Reshaping a Small Helical Binder for a CDI Immunity Protein

The surface the binder covers is largely helical, a patch of nonpolar and aromatic side chains with charged residues around it. It belongs to a CDI immunity protein domain-containing protein from Betaproteobacteria. The 63-residue binder meets it with two helices and the loop between them. All structures and binding outcomes here are computed, not measured.

The target sequence is MESSQRLLYWVLMHVVAPYFDDPLDHWLKHILAPSPGFGGDPGWEVECINDEEGEHYRVWADPDVSGLNPCVAVYDAGAFRRAARETLLALGASFPEKMAEIEGVLRKYGL

The starting binder is QSRARRRAEAFIRTIEFYARRFGEDPLEAIEEFVDSYARVYGDSDPELVDYLYELADEYRRRQ

The two are predicted to dock like this:
């Protein structure tokens, strides 16, 4: 349980940090909508799946960089979206000039 | 400040948040991450790795 949450937050932190100077929606649109999988440095992948079982997220982190075990898991939409909100707000607190943009993407994606 | 440095700052801040969320020492988490990242990406993204080490050292000095 705790290990599963570590994977989620690890990946979300690495989704946002490398692209923080870019428009956040440029990357979030590939994460928060059905996709064949989207990933990046330092070795992560997120796939948003919306099927008969509803919206859920498959998340992977390269174990060589993350040291995580398990290095892959599936999360329901509520758990994933709540973690994304927390990560964005934490970064907004550290970088207040981004807060207005962060609030905009929270509204857009229902976070 | 440079784009690479802002990205490195964002990494440090997110690792700090992650560590505190799970009751871990932020400095230990930062140092462990930077060493792992440098091992894998030190050749492909040396500017980012250099800033990560610089910011980790700065974080250590503030403790």
């Amino acid at each position: 349980m705790e290990s599963s949450q570590r994977l989620l937050y690890w990946v979300l932190m690495h989704v946002v940090a490398p692209y923080f100077d870019d428009p956040l929606d440029h990357w979030l649109k590939h994460i928060l909508a059905p996709s064949p999988g989207f990933g990046g440095d330092p070795g992560w992948e997120v796939e948003c799946i919306n099927d008969e079982e509803g919206e859920h997220y498959r998340v992977w982190a390269d174990p060589d960089v993350s040291g995580l075990n398990p290095c892959v898991a599936v999360y329901d939409a509520g758990a994933f979206r709540r973690a994304a909100r927390e990560t964005l707000l934490a970064l907004g607190a550290s970088f207040p000039e981004k807060m207005a943009e962060i609030e905009g993407v929270l509204r857009k994606y229902g976070l | 400040q440079s784009r690479a440095r802002r990205r490195a700052e964002a990494f440090i801040r997110t690792i700090e948040f992650y560590a505190r969320r799970f009751g871990e020492d932020p400095l230990e988490a930062i140092e462990e991450f930077v060493d792992s990242y440098a091992r894998v990406y030190g050749d492909s993204d040396p500017e980012l790795v250099d800033y990560l080490y610089e910011l980790a050292d700065e974080y250590r000095r503030r403790q």

Each candidate carries one or more swaps in the binder and is compared with the baseline, the best design up to that point.

The F11M/R21N candidate's affinity probably sinks below that of the baseline, here the starting design. In the first helix, M11 keeps the target's A17 and P18 but trades H14 for M13. The shorter N21 gives up arginine's hydrogen bond to target Y9 and salt bridge to target E86. Either swap could be responsible, and neither is kept.

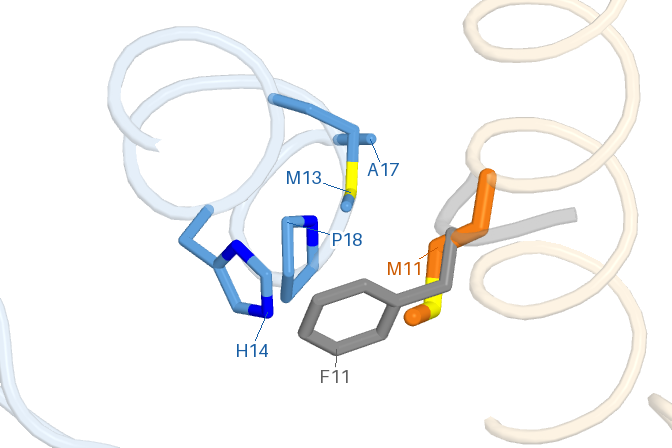
F11M beside target M13, H14, A17 and P18, with the old side chain gray, the new one orange and target residues blue. These views use one predicted model apiece and draw its polar contacts as dashes; the description keeps to bonds found in a majority of the models.

For T14L, the predicted change in binding is a large increase. Threonine, midway along the first helix, touches the target's M13 and L91, and leucine also reaches T87 and A90. A larger, wholly nonpolar side chain presumably fills this greasy site better and avoids burying a hydroxyl. This candidate becomes the baseline.

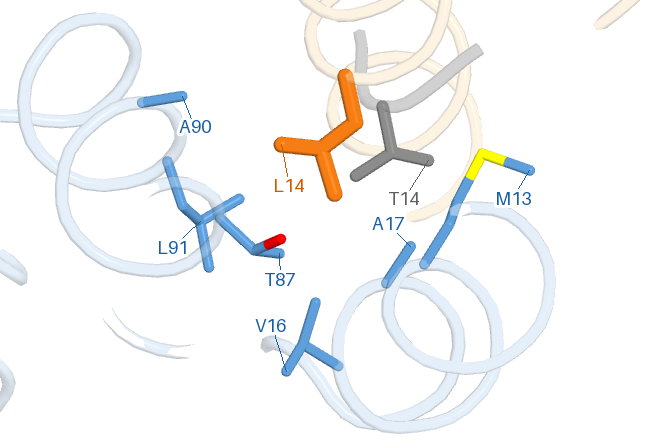
T14L among target M13, T87, A90 and L91.

The F17H/F22Y candidate is expected to associate more readily than the baseline. Both rings stay in place and gain hydrogen bonds, H17 to target E86 and Y22 to target Y9, although Y22 leaves Q5. The binder's loop residue E24 also bonds to the backbone of target M1. The credit cannot be divided, and both swaps are carried forward.

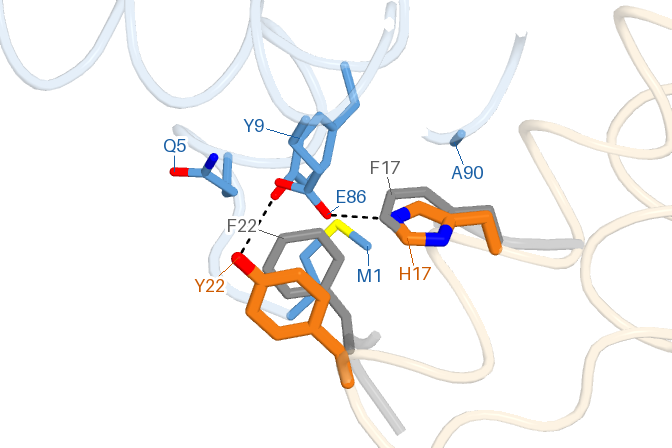
F17H and F22Y with target M1, Q5, Y9, E86 and A90.

R21E/S36Q behaves in the model as a binder about equivalent to the baseline. E21 replaces the salt bridge to target E86 with a like charge. In the second helix, Q36 keeps serine's hydrogen bond to the backbone of target V65 and adds one to that of S66. Either the effects cancel or both are small, and the baseline stands.

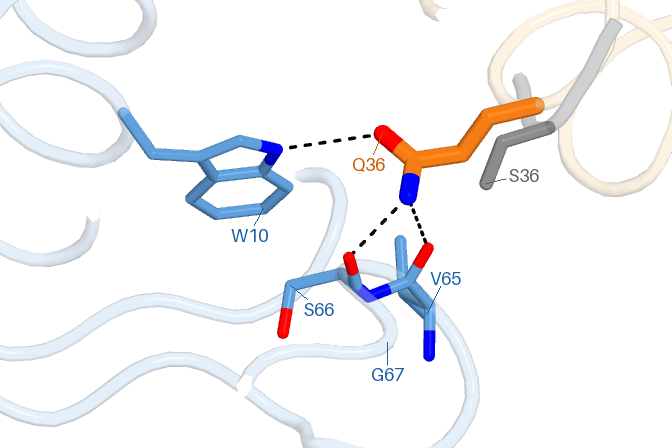
S36Q near target W10, V65 and S66.

Predicted affinity after Y22L/S36Q is essentially unchanged. Leucine loses the hydrogen bond to target Y9 but still lies against its ring, and exchanges M1 for Q5. Q36 now bonds to target W10 as well. The tyrosine at binder position 22 appears replaceable, but neither swap is adopted.

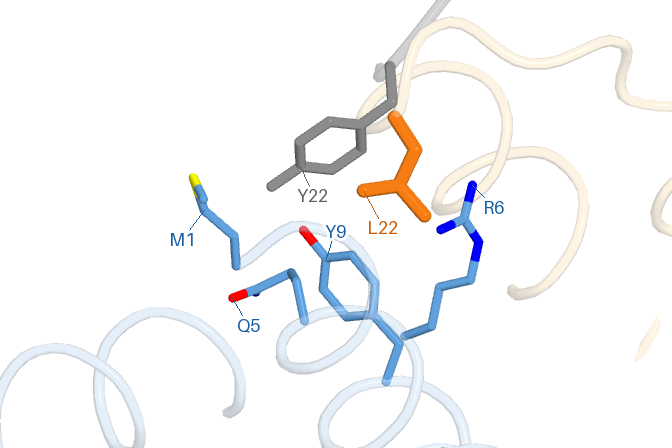
Y22L beside target M1, Q5 and Y9.

With Y18F/E24D, affinity probably falls far below the baseline. The binder's Y18 rests against target Y9 and M13 and hydrogen-bonds to T87. Phenylalanine, lacking the hydroxyl, loses that bond and leaves M13. D24 retains the salt bridge to target R6 but not the bond to M1. The loss of these polar anchors may explain the drop.

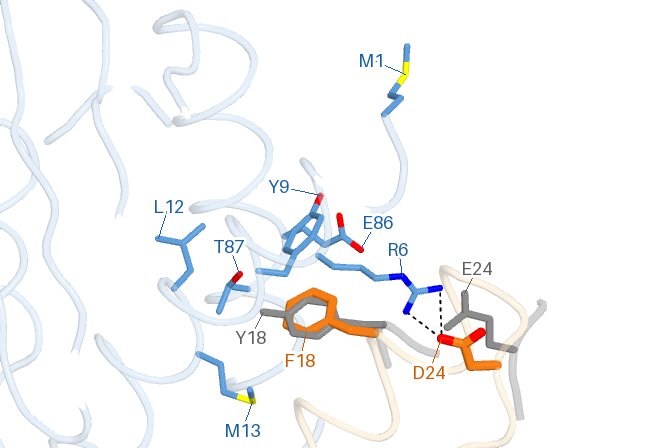
Y18F and E24D with target M1, R6, Y9, M13 and T87.

The computed change for R13I/Y18F is a large decrease in binding. F18 again lacks the bond to target T87. I13 extends arginine's contact with target S94 to L91 and F95, but the binder's E9 and A10 lose F95 and its L14 loses A90. Suspicion falls on the recurring Y18F, though it is not isolated.

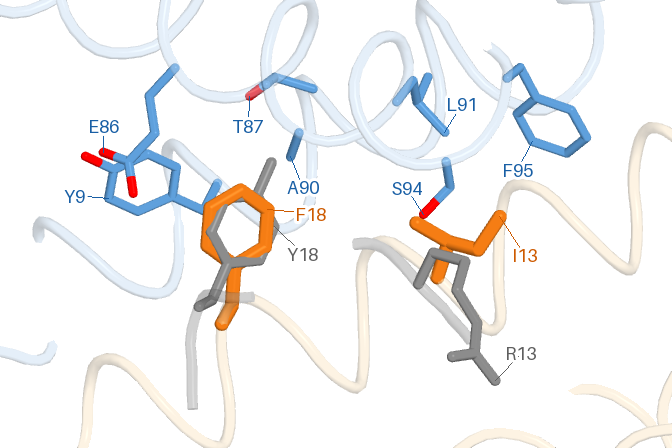
R13I and Y18F with target Y9, T87, L91, S94 and F95.

R6E/R7E is predicted to associate about as readily as the baseline, which stays. Early in the first helix, the binder's R6 forms salt bridges with target D21 and E97, whereas E6 puts a like charge near D21. The two glutamates still touch target F20 and P18. These salt bridges seem dispensable, perhaps because water competes for charges at the rim.

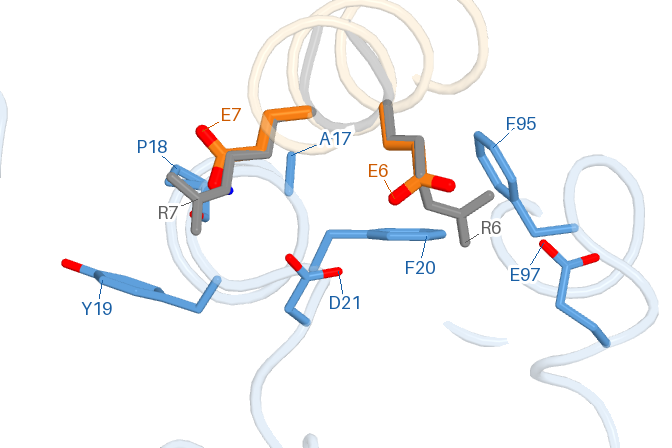
R6E and R7E near target P18, F20, D21 and E97.

R6K/E24L is modelled as a severely compromised binder. K6 stays against target F20 without arginine's salt bridges, and L24 loses both the salt bridge to target R6 and the bond to M1. Because a charge reversal at binder position 6 is tolerated in R6E/R7E, the loop swap is the likelier cause.

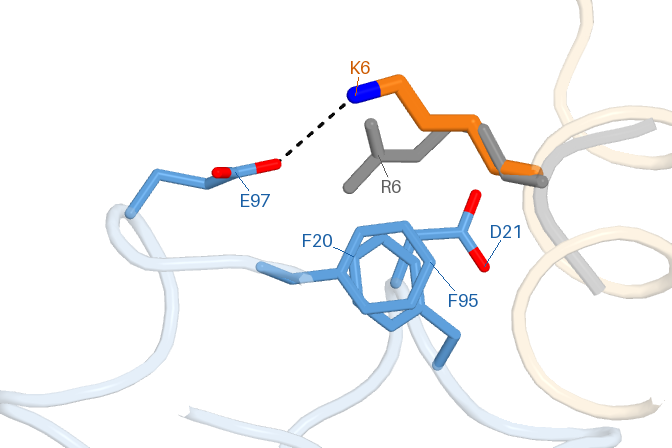
R6K near target F20, D21 and E97.

After Y18W/Y22M, expected affinity is reduced. The bulkier W18 lies against target R6 and Y9, giving up M13 and the bond to T87. M22 moves from target M1 and Y9 to Q5 and R6. Size alone does not appear to replace a well-placed hydroxyl at position 18, although the second swap may contribute.

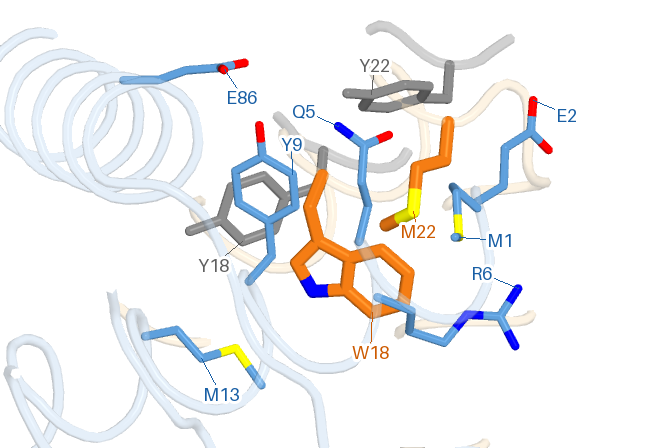
Y18W and Y22M with target M1, Q5, R6, Y9 and M13.

The affinity of R3W/E24R probably drops below the baseline. Near the binder's N-terminus, W3 settles against target D21, which arginine only grazes. R24 makes no lasting contact, plausibly because a positive side chain cannot pair with target R6 as glutamate does.

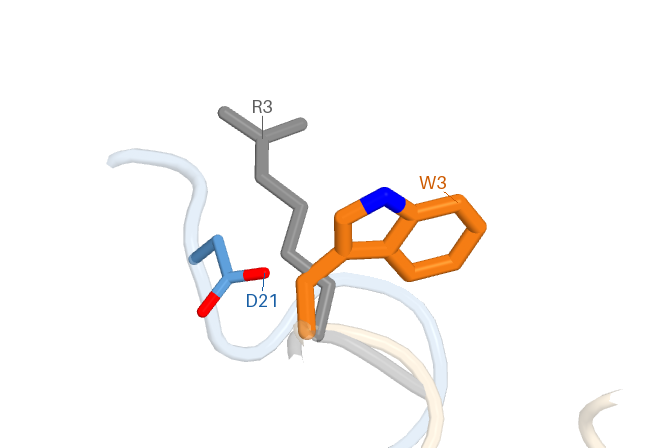
R3W beside target D21.

For S36Q alone, the predicted change in binding is negligible. Glutamine keeps the bond to the backbone of target V65 and adds bonds to W10 and the S66 backbone. New hydrogen bonds may only repay the water they displace. The result also suggests that R21E and Y22L, its earlier partners, have little effect themselves. S36 stays.

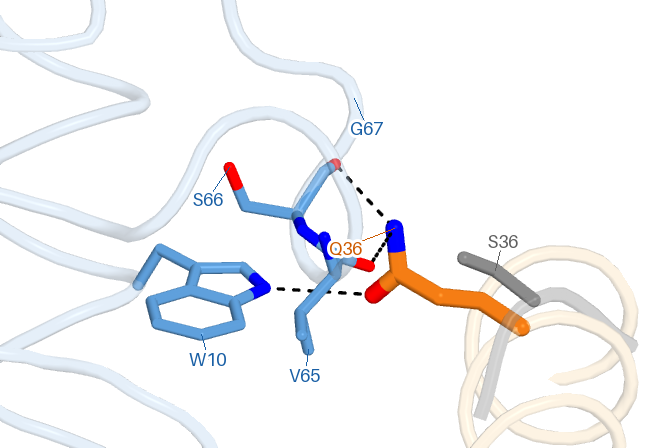
S36Q with target W10, V65 and S66.

F33D/S36Q is expected to associate less readily than the baseline. F33, in the second helix, covers target M13 and H14, while aspartate holds no steady contact. Q36 bonds only to the backbone of target S66. Since S36Q alone is neutral, replacing the nonpolar ring with a charge is the probable cause.

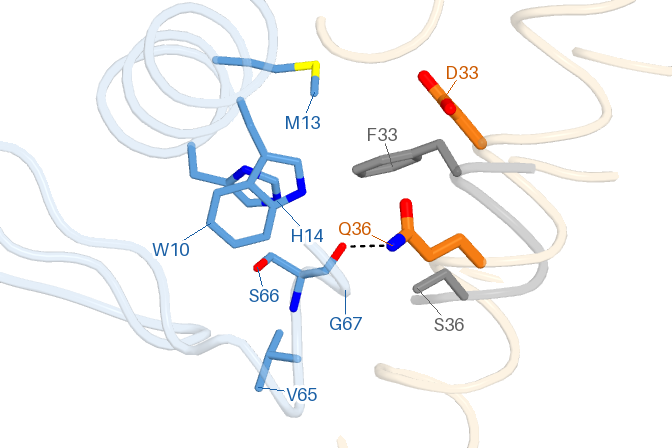
F33D and S36Q with target W10, M13, H14, V65 and S66.

F33H/V40L behaves as a weaker binder in the prediction. The more polar H33 only brushes target M13 and leaves H14. L40 touches target V65 just as valine does, though the binder's S36 loses its bond there. The result fits a need for a hydrophobic ring at position 33, without clearing V40L.

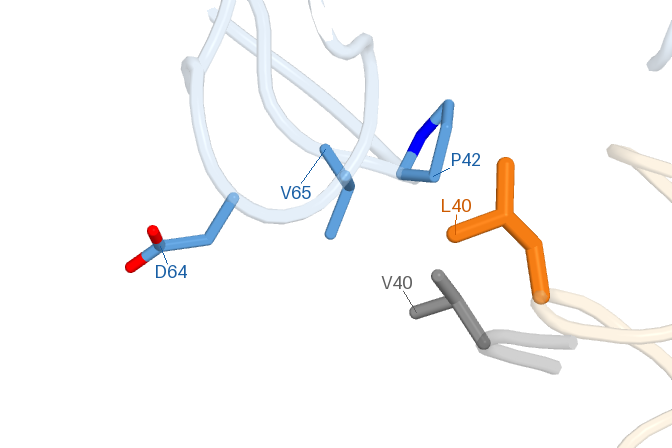
V40L near target P42, D64 and V65.

Modelled affinity after H17F/Y22L is about the same, so the baseline holds. F17 keeps target E86 and A90 without histidine's hydrogen bond. L22 loses its bond to target Y9, while the binder's R21 gains one. That exchange may compensate, but it leaves doubt that hydrogen bonds explain the earlier F17H/F22Y gain.

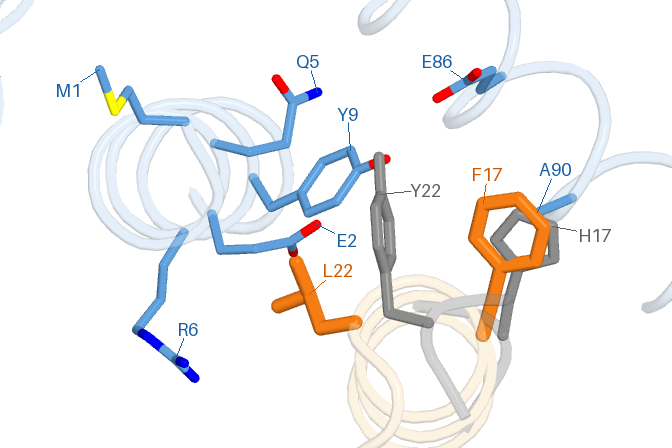
H17F and Y22L with target Q5, R6, Y9, E86 and A90.

The affinity of Y22S/Y41M probably rises above the baseline. The small S22 touches only target M1. In the second helix, M41 lies against target D41 and P42, giving up tyrosine's contact with V65 and its bond to the P42 backbone. The binder's A10 also gains target F20. These contacts do not readily explain the gain. Both swaps enter the baseline.

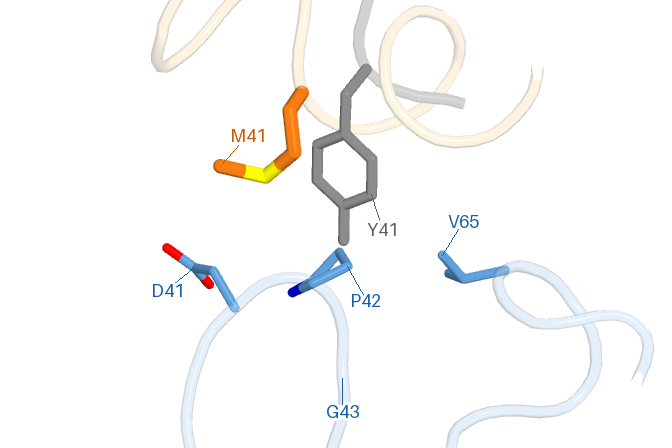
Y41M beside target D41, P42 and V65.

On this new baseline, the computed change for R13I/Y18F is a decrease. F18 loses target M13 and the hydrogen bond to T87. I13 reaches target L91 and F95, but the binder's E9 and A10 again lose F95, so the added contact appears to come at its neighbors' expense.

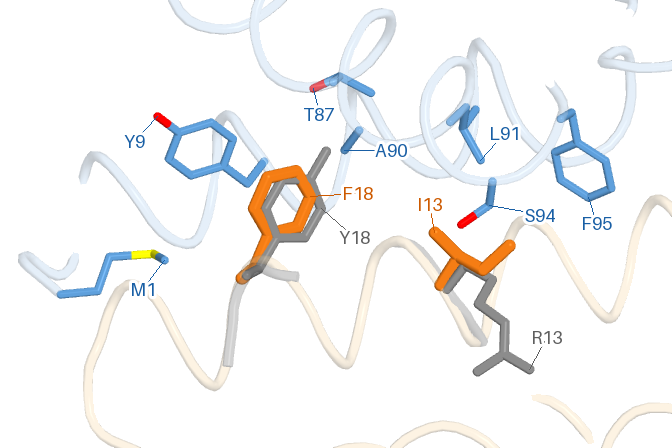
R13I and Y18F with target Y9, T87, L91, S94 and F95.

E9S/Y37Q is predicted to associate about as readily as the baseline and is not retained. S9 touches target F95 as glutamate does. Q37 trades tyrosine's contact with target P42 for a hydrogen bond to H14. Both positions seem to have some latitude.

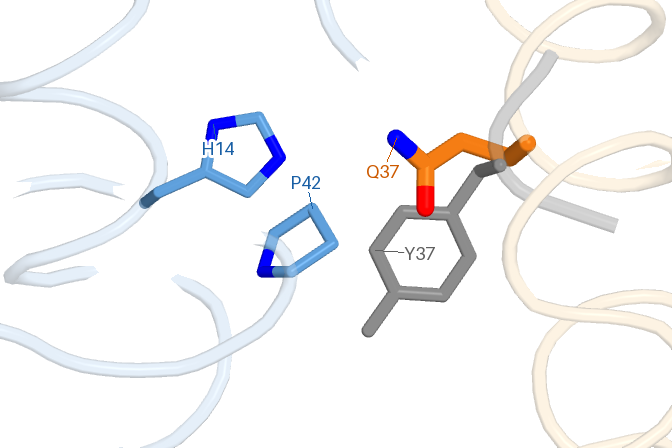
Y37Q with target H14 and P42.

Y18F/F33N is modelled as a compromised binder. F18 once more loses target M13 and the bond to T87, and the small, polar N33 only skims target W10 and M13. Both swaps loosen the cover over M13, and either may account for the decline.

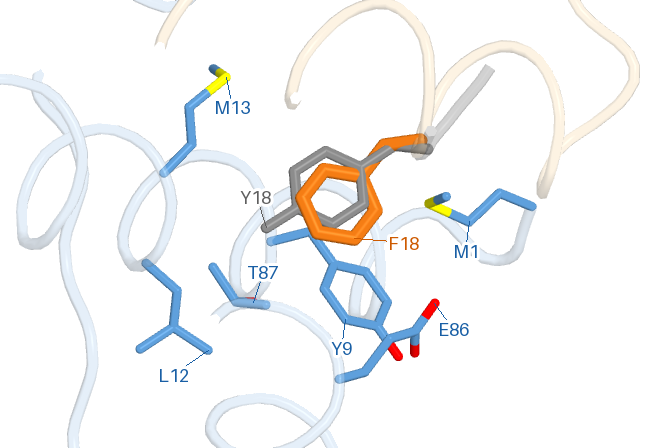
Y18F near target Y9, M13, E86 and T87.

The best design overall carries T14L/F17H/F22S/Y41M relative to the start. It is predicted to bind far better, and its interface is modelled with confidence.

Its sequence is QSRARRRAEAFIRLIEHYARRSGEDPLEAIEEFVDSYARVMGDSDPELVDYLYELADEYRRRQ

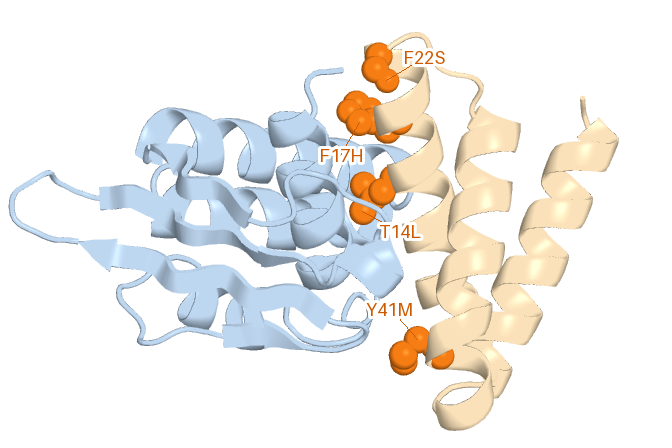
The whole final complex, with the target pale blue, the binder pale orange and side chains that differ from the start as orange spheres.

The predictions favor a binder that covers the nonpolar patch around the target's M13. The clearest evidence is for leucine at binder position 14, filling the space among target M13, T87, A90 and L91. They also favor tyrosine at 18, bonded to target T87, phenylalanine at 33 over target M13 and H14, and glutamate at 24, paired with target R6. These three preferences are inferred from combined swaps. Histidine at 17, serine at 22 and methionine at 41 belong to the best design, though their separate contributions are unknown.

The swaps to avoid, by these predictions, are those that remove the tyrosine at binder position 18, put a polar or charged residue at 33, or take the negative charge from 24, where even aspartate is suspect. Positions 6, 7, 9, 21, 36 and 37 appear more forgiving, and extra hydrogen bonds from 36 bring no expected benefit.